The target is a THIF-type NAD/FAD binding fold domain-containing protein from Petrosaviidae, possibly a single domain of it.

Target sequence: MGGGGGAEEELTAQETALYDRQIRVWGVDAQKRLSKAHVLVCGMNGTTTEFCKNIVLAGVGSLSLMDDHLVTEDDLNANFLIPHDESIYGGRSRAEVCCESLKDFNPMVRVAVEKGEPSLVFFIGLGVRIRST

Starting nanobody, numbered sequentially along the chain: QVQLQESGGGLVQAGGSLRLSCAASGRISIIPSMGWYRQAPGKERELVATIRRSGITNYADSVRGRFTIARDNAKNTVYLQMNSLNPEDTAVYYCNAQDPGGPFGPAENYWGQGTQVTVSS

Folding the sequences together gives this model.
């Protein structure tokens, strides 16, 4: 029997190992609420990338990334989610590259790129909004 | 909590090939990055290659084009195919697995015991 972090499902060995410490701290009900949360992060920089890593590791329900700036050489030093390999980042937005990297940390979390301007985008079902300059 | 077991080292003539394997076991089911490092006598441990769960690789310049890293996510196993070996590749090769940590735990690196690779001229 396997599955996500749902309340009625038995946790897999992977889920038990991955979430065990945090469940002991905040409880299974808090973990379930987190698994239903939808988070938007606008702007990919050092601070927001660390936040994204942590909520993905914690098992957030979904994470949307909004940042259509193309990756530059300067981003390589500022953003640990971007591999130092131009064949991977070339011609792609910061959100696109960071999205793929975040999936390495927890494939059970839905991570997606959100297109649009932060000031013109409305979220349906948004639980948290994070904005970076 | 993660144990790493290397195999595949040995003695080989220059120009030859070896394939190293490293299996991860324990109670960790997601390992974002695995890799190989090496340490020659009297030198510091140096990166050889890394591979992410997604398959993204990184190689030291000294091995690029000669070594190929691969992983099997279902078996939590990483491989290093070493071709065109030369005496300067002689070292103990160490498997590495990176635990990114979590909201309430620190990031940690796990290391294998190492496997000797010796390349004779």
């Amino acid at each position: 029997m396997g599955g996500g972090g749902g309340a009625e499902e038995e946790l897999t060995a992977q889920e038990t190992a991955l979430y065990d410490r945090q469940i002991r701290v905040w409880g299974v009900d808090a973990q379930k609420r987190l698994s239903k949360a939808h988070v938007l992060v606008c702007g990919m920089n050092g601070t927001t990338t660390e936040f994204c890593k942590n909520i993905v590791l914690a098992g957030v329900g979904s994470l949307s990334l909004m940042d259509d700036h193309l990756v530059t050489e300067d981003d390589l030093n500022a953003n640990f989610l971007i591999p130092h390999d131009e064949s991977i980042y070339g011609g792609r937005s910061r959100a696109e590259v960071c999205c793929e990297s975040l999936k390495d940390f927890n494939p059970m979390v839905r991570v997606a790129v959100e297109k649009g301007e932060p000031s013109l985008v409305f979220f349906i079902g948004l639980g948290v909004r994070i904005r970076s300059t | 909590q993660v144990q790493l077991q290397e195999s595949g080292g040995g003695l080989v003539q220059a120009g030859g090939s070896l394939r190293l394997s490293c299996a991860a076991s324990g109670r960790i089911s997601i390992i974002p990055s695995m890799g190989w490092y090496r340490q020659a006598p009297g030198k510091e441990r140096e990166l050889v290659a890394t591979i992410r769960r997604s398959g993204i690789t990184n190689y030291a310049d000294s091995v690029r084009g000669r070594f190929t890293i691969a992983r099997d996510n279902a078996k939590n196993t990483v491989y290093l195919q070493m071709n065109s070996l030369n005496p300067e590749d002689t070292a103990v090769y160490y498997c590495n697995a990176q635990d990114p940590g979590g909201p309430f735990g620190p990031a940690e690196n796990y290391w294998g015991q190492g496997t000797q690779v010796t390349v004779s001229s």

Nothing here has been measured: all structures and outcomes are computed predictions.

The first mutant is R53E/G101A. In the starting nanobody, our first reference, R53 of CDR2 lies against the target's D104 and P107, while G101 of CDR3 only grazes the target's L57. Provided R53E/G101A is present, the binder's hold on the target is predicted to loosen greatly. The mutant has no reliable pose from which to read contacts. Glutamate would put a negative charge beside the target's acidic D104, a plausible cause, although the alanine may contribute.

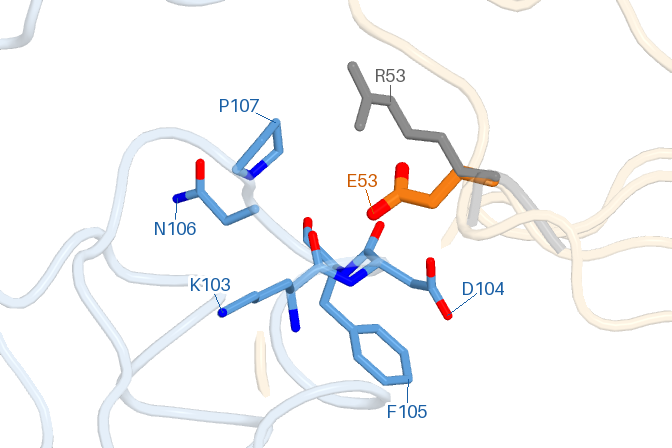
R53E is laid onto the reference pose near target residues K103 to P107, with the old side chain gray, the new one orange and the target's residues blue. In every panel, a dashed line is a polar contact in that particular model; some don't hold up in repeat predictions, and the text doesn't count them.

F104Y alters a CDR3 ring that rests on the target's helical residues R21, Q22, V25 and W26. With F104Y in place, the binder is predicted to underperform the reference. Its position on the target becomes uncertain. Tyrosine adds only a hydroxyl, so we can infer that this site has little room for extra length or does not welcome a polar tip.

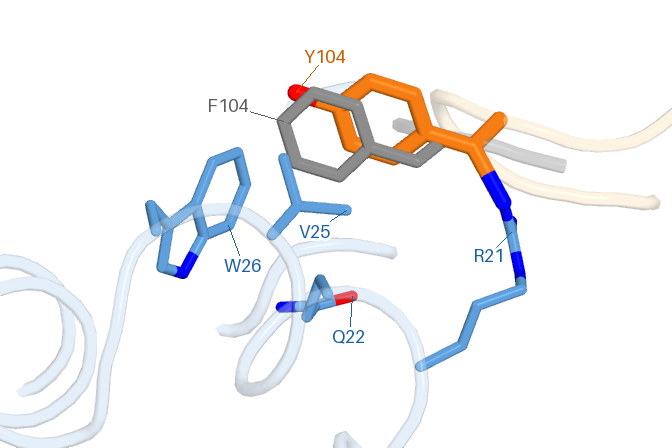
F104Y is shown with the target's R21, Q22, V25 and W26.

G102S/F104R replaces the same ring along with a nearby CDR3 glycine that brushes the target's L57. Summary for G102S/F104R: a large predicted setback. No dependable binding geometry emerges. Arginine would bring a positive charge close to the target's R21 and give up a nonpolar ring against V25 and W26. Serine may also restrict the loop, and the two effects cannot be separated.

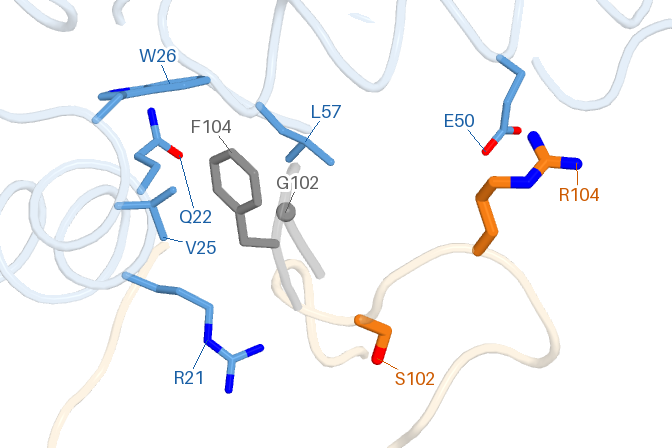
G102S/F104R is laid onto the reference pose beside the target's R21, Q22, V25, W26, E50 and L57.

G102R/G105N replaces two CDR3 glycines, which make only glancing contact with the target's L57 and R21, respectively. Following G102R/G105N, the nanobody is expected to bind much more weakly. The prediction does not settle on a pose. Glycine fits tight spaces and allows unusual backbone angles, so it can matter even when it touches little, but either substitution could be responsible.

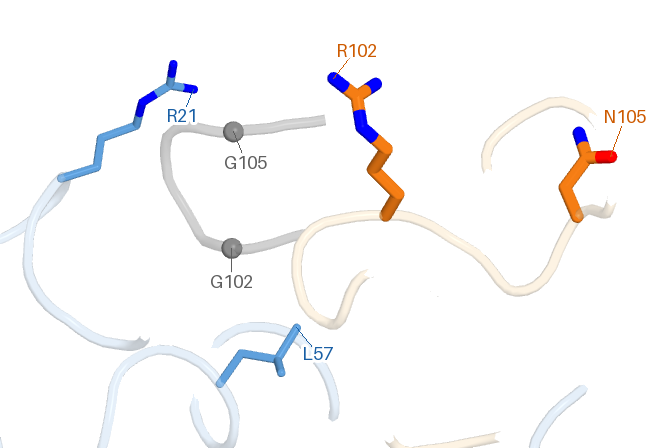
G102R/G105N is laid onto the reference pose near the target's R21 and L57.

I30F lies in CDR1, where the isoleucine sits against the target's L18, N106 and P107. Provided I30F is present, the modelled hold on the target tightens. Phenylalanine keeps all three partners and also reaches M108, while the binder's R53 slips off P107 in this model. The larger ring probably covers more of a mostly nonpolar patch between a target helix and loop. This mutant becomes the reference.

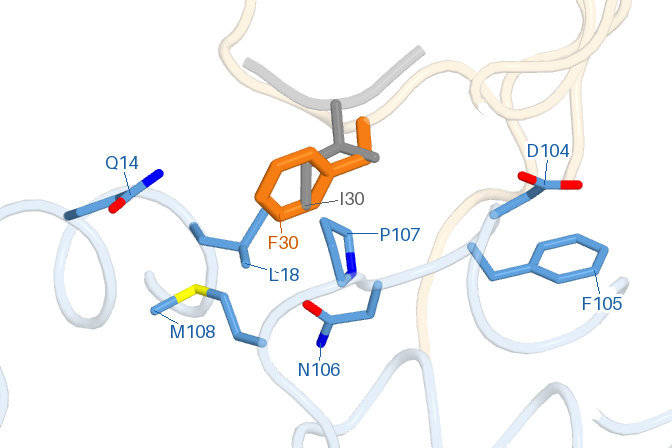
I30F is shown among the target's Q14, L18 and D104 to M108.

I28P/G105D changes two peripheral residues: I28 in CDR1 skims the target's A17 and L18, and G105 in CDR3 skims its R21. With I28P/G105D in place, the binder is predicted to outbind the reference. P28 now rests on A17, and D105 on R21. Proline may steady CDR1, and aspartate complements the arginine's charge, although no salt bridge is seen. Neither can take sole credit, and both are carried forward.

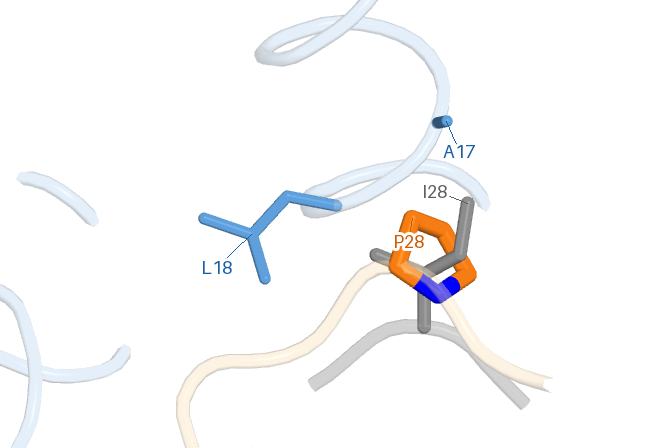
I28P is shown beside the target's A17 and L18.

Next is S29V/R52K. S29 in CDR1 has little contact with the target beyond a touch on L18, whereas R52 in CDR2 hydrogen-bonds to the target's S101 and leans on its D104. Summary for S29V/R52K: a predicted improvement. V29 still only brushes L18, and K52 loses the hydrogen bond, making just faint contact with P83 and D104. The contacts do not explain the gain. Both substitutions join the reference, which now carries I28P/S29V/I30F/R52K/G105D.

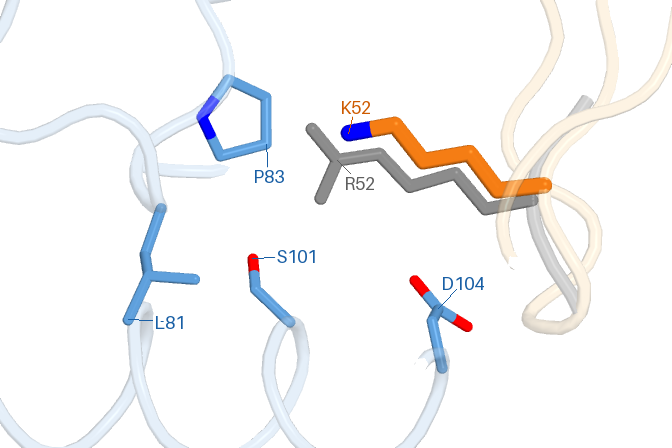
R52K is shown with the target's L81, P83, S101 and D104.

R53I/F104L puts aliphatic side chains at two interface positions. In the current reference, R53 again contacts both D104 and P107 of the target, and F104 contacts Q22, V25 and W26. Following R53I/F104L, predicted binding is much weaker. I53 keeps the arginine's partners, while L104 touches R21, Q22 and V25 but misses W26. The binder's P100 gains a backbone hydrogen bond to the target's K53, and the binder's I56 leaves the target's I88. Losing the positive charge near D104, the ring against W26, or both may account for the result.

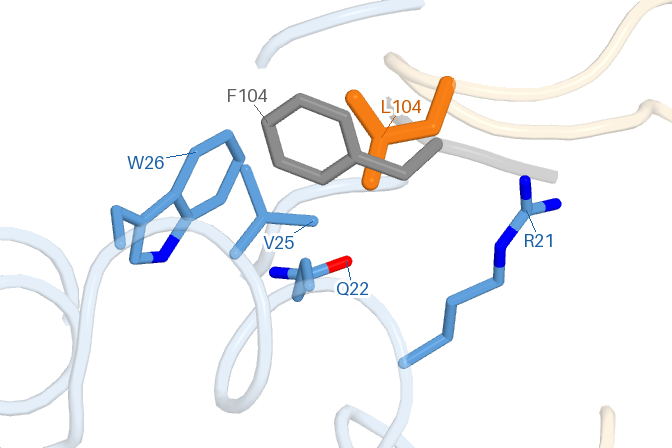
F104L is shown against the target's R21, Q22, V25 and W26.

R53W changes only the arginine that spans the target's D104 and P107. Provided R53W is present, the binder's grip is expected to loosen sharply. Tryptophan keeps P107 but loses D104, and the surrounding contacts shift. On the binder, V29, F30 and K52 pick up the target's Q14, F105 and D104, respectively, while F30 loses M108, P32 loses D104 and I56 loses I88. A bulky neutral ring seems a poor replacement for a long, flexible cation beside an aspartate.

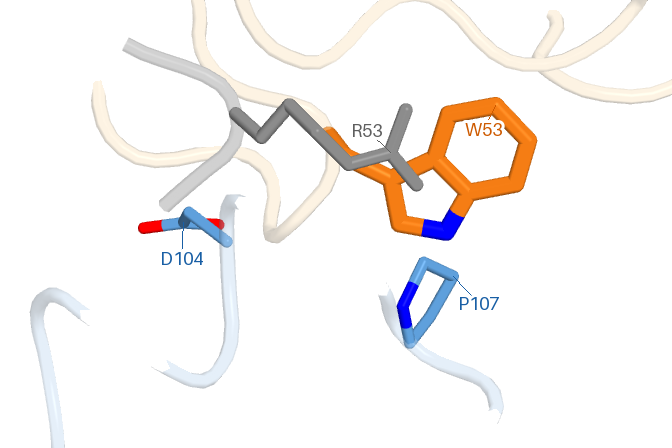
R53W is shown with the target's D104 and P107.

P103T lies in CDR3, where the proline nestles among the target's Q22, W26 and A58. With P103T in place, the binder is predicted to fall far below the reference. Threonine retains only W26. Proline offers a compact nonpolar ring and also constrains the backbone, and threonine probably fails to reproduce either feature.

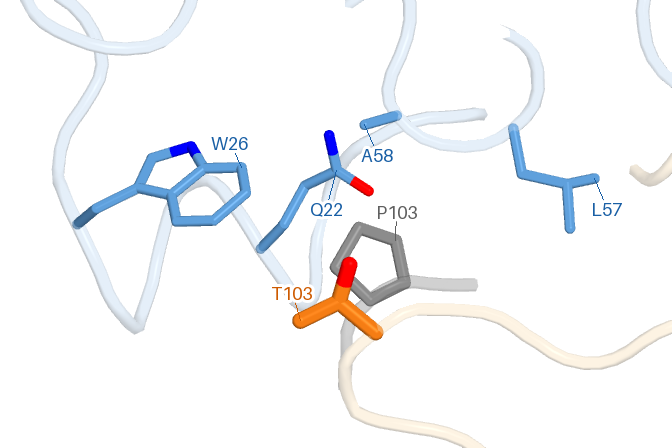
P103T is shown with the target's Q22, W26, L57 and A58.

P103I puts a fully nonpolar side chain in place of that proline, at the same site between the target's Q22, W26 and A58. Summary for P103I: a computed setback. Isoleucine reaches Q22 and W26 but not A58. The loss is smaller than with threonine, which suggests that nonpolar character helps but cannot replace proline's shape or rigidity.

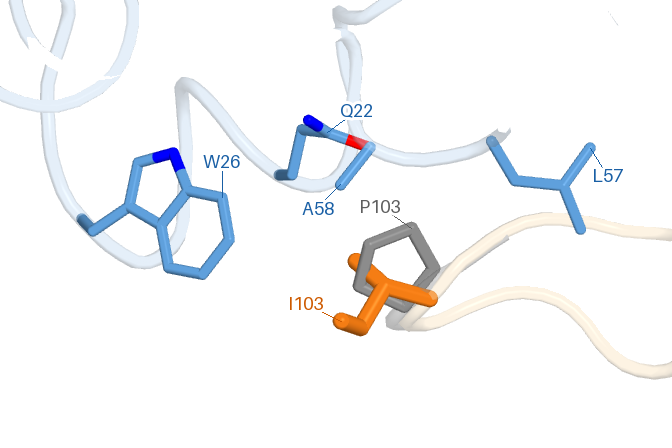
P103I is shown with the target's Q22, W26, L57 and A58.

S54A/P103L again replaces the proline that meets the target's Q22, W26 and A58, together with S54 in CDR2, whose backbone hydrogen-bonds to the target's D104. Following S54A/P103L, the nanobody is modelled as binding far more weakly. A54 preserves the backbone bond. L103 touches the target's W26, N54 and A58 but loses Q22. The other proline substitutions make leucine the likelier cause, though this pair does not isolate it.

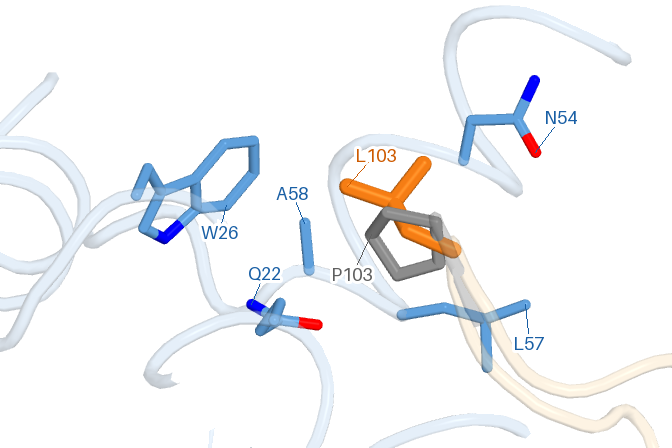
P103L is shown among the target's Q22, W26, N54, L57 and A58.

P100N/F104H changes two CDR3 residues. P100 rests on the target's L57 and F105, and F104 on its Q22, V25 and W26. Provided P100N/F104H is present, the predicted hold on the target loosens greatly. The binder cannot be placed with confidence. Both substitutions bring polar groups to largely nonpolar surfaces, which is a likely cost even though histidine keeps an aromatic ring. Their separate shares are unknown.

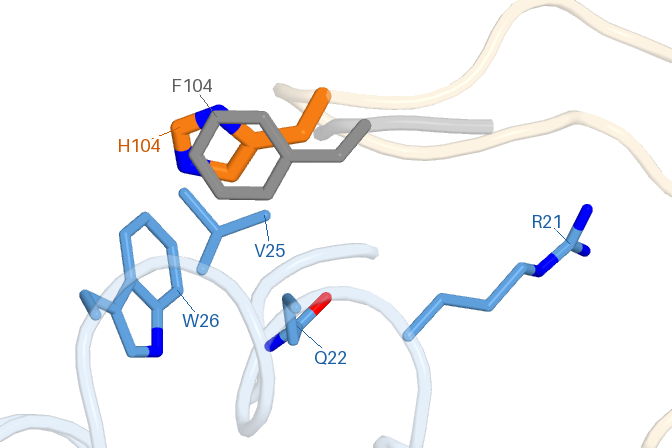
F104H is shown with the target's R21, Q22, V25 and W26.

S54G removes the side chain of the CDR2 serine whose backbone bonds to the target's D104. With S54G in place, the binder is predicted to roughly match the reference. Glycine makes the same hydrogen bond, as alanine does, so the contact seems to need little from the side chain. The reference keeps its serine.

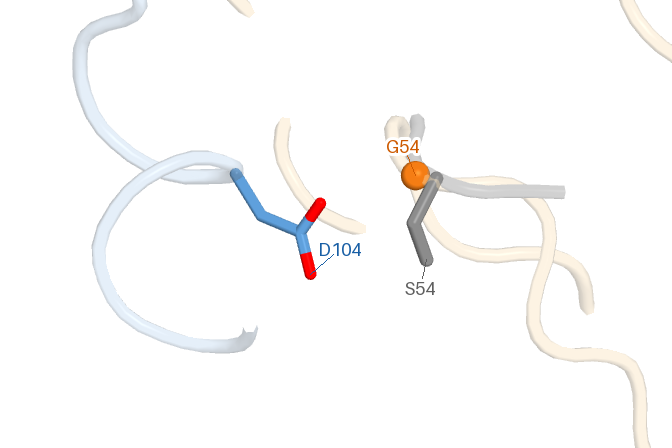
S54G is shown beside the target's D104.

R53S puts a short polar residue where the arginine lies along the target's D104 and P107. Summary for R53S: a large setback in predicted binding. The side chains of the binder's S53 and S54 both hydrogen-bond to D104, but position 53 no longer reaches P107. In CDR1, P28 loses the target's A17, and F30 loses L18 and N106. The new hydrogen bonds apparently cannot make up for the arginine's charge and reach, or for the lost CDR1 packing.

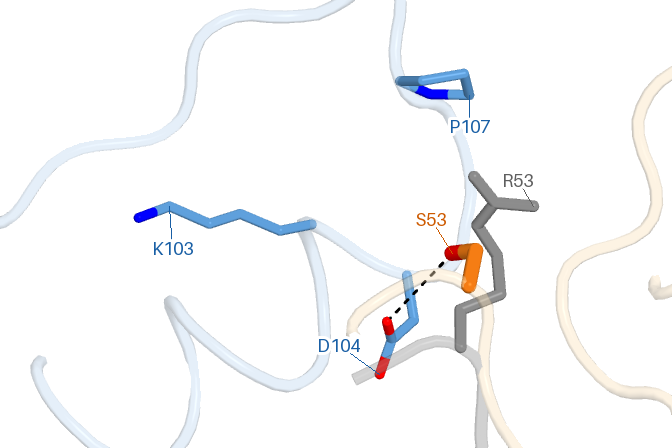
R53S is shown with the target's K103, D104 and P107.

R53K exchanges one basic residue for another at that same contact with the target's D104 and P107. Following R53K, predicted binding is much weaker. The lysine only grazes both partners, even as the binder's K52 settles against D104 and its S54 adds a hydrogen bond there. Positive charge alone therefore seems insufficient. Arginine's greater length and broad, flat guanidinium group probably matter too, which fits every substitution tried at this position.

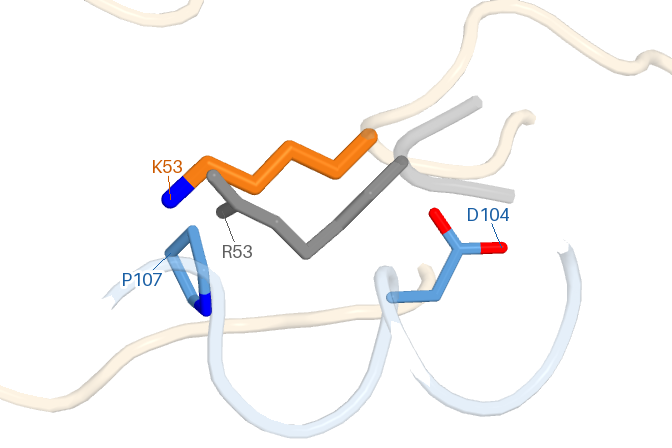
R53K is shown with the target's D104 and P107.

The best design overall is the I28P/S29V/I30F/R52K/G105D nanobody. It is predicted to bind far better than the starting one, with moderate confidence in the modelled interface.

Final sequence: QVQLQESGGGLVQAGGSLRLSCAASGRPVFIPSMGWYRQAPGKERELVATIKRSGITNYADSVRGRFTIARDNAKNTVYLQMNSLNPEDTAVYYCNAQDPGGPFDPAENYWGQGTQVTVSS

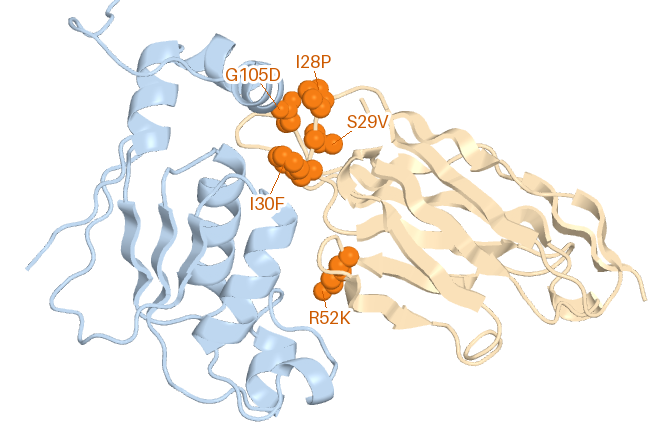
The final complex is shown with the target pale blue, the binder pale orange and the side chains that differ from the start as orange spheres.

For this target, the predictions favor nonpolar rings in CDR3: the binder's P103 against the target's Q22, W26 and A58, and F104 against Q22, V25 and W26. P100 covers the target's L57 and F105, though its importance is never tested alone. In CDR1 they favor a large aromatic side chain, F30, across the target's L18, N106, P107 and M108, with P32 retained against the target's D104 and F105. In CDR2 they favor arginine specifically at position 53, spanning the target's D104 and P107, while position 54 bonds through its backbone and accepts serine or glycine. P28 with D105, and V29 with K52, are supported only as pairs.

The predictions argue against replacing the binder's R53, even with lysine, opening the ring of P103, or adding a polar group to F104. The glycines at binder positions 101 and 102 are best left alone as a precaution, since they change only alongside other substitutions, always with a large predicted loss.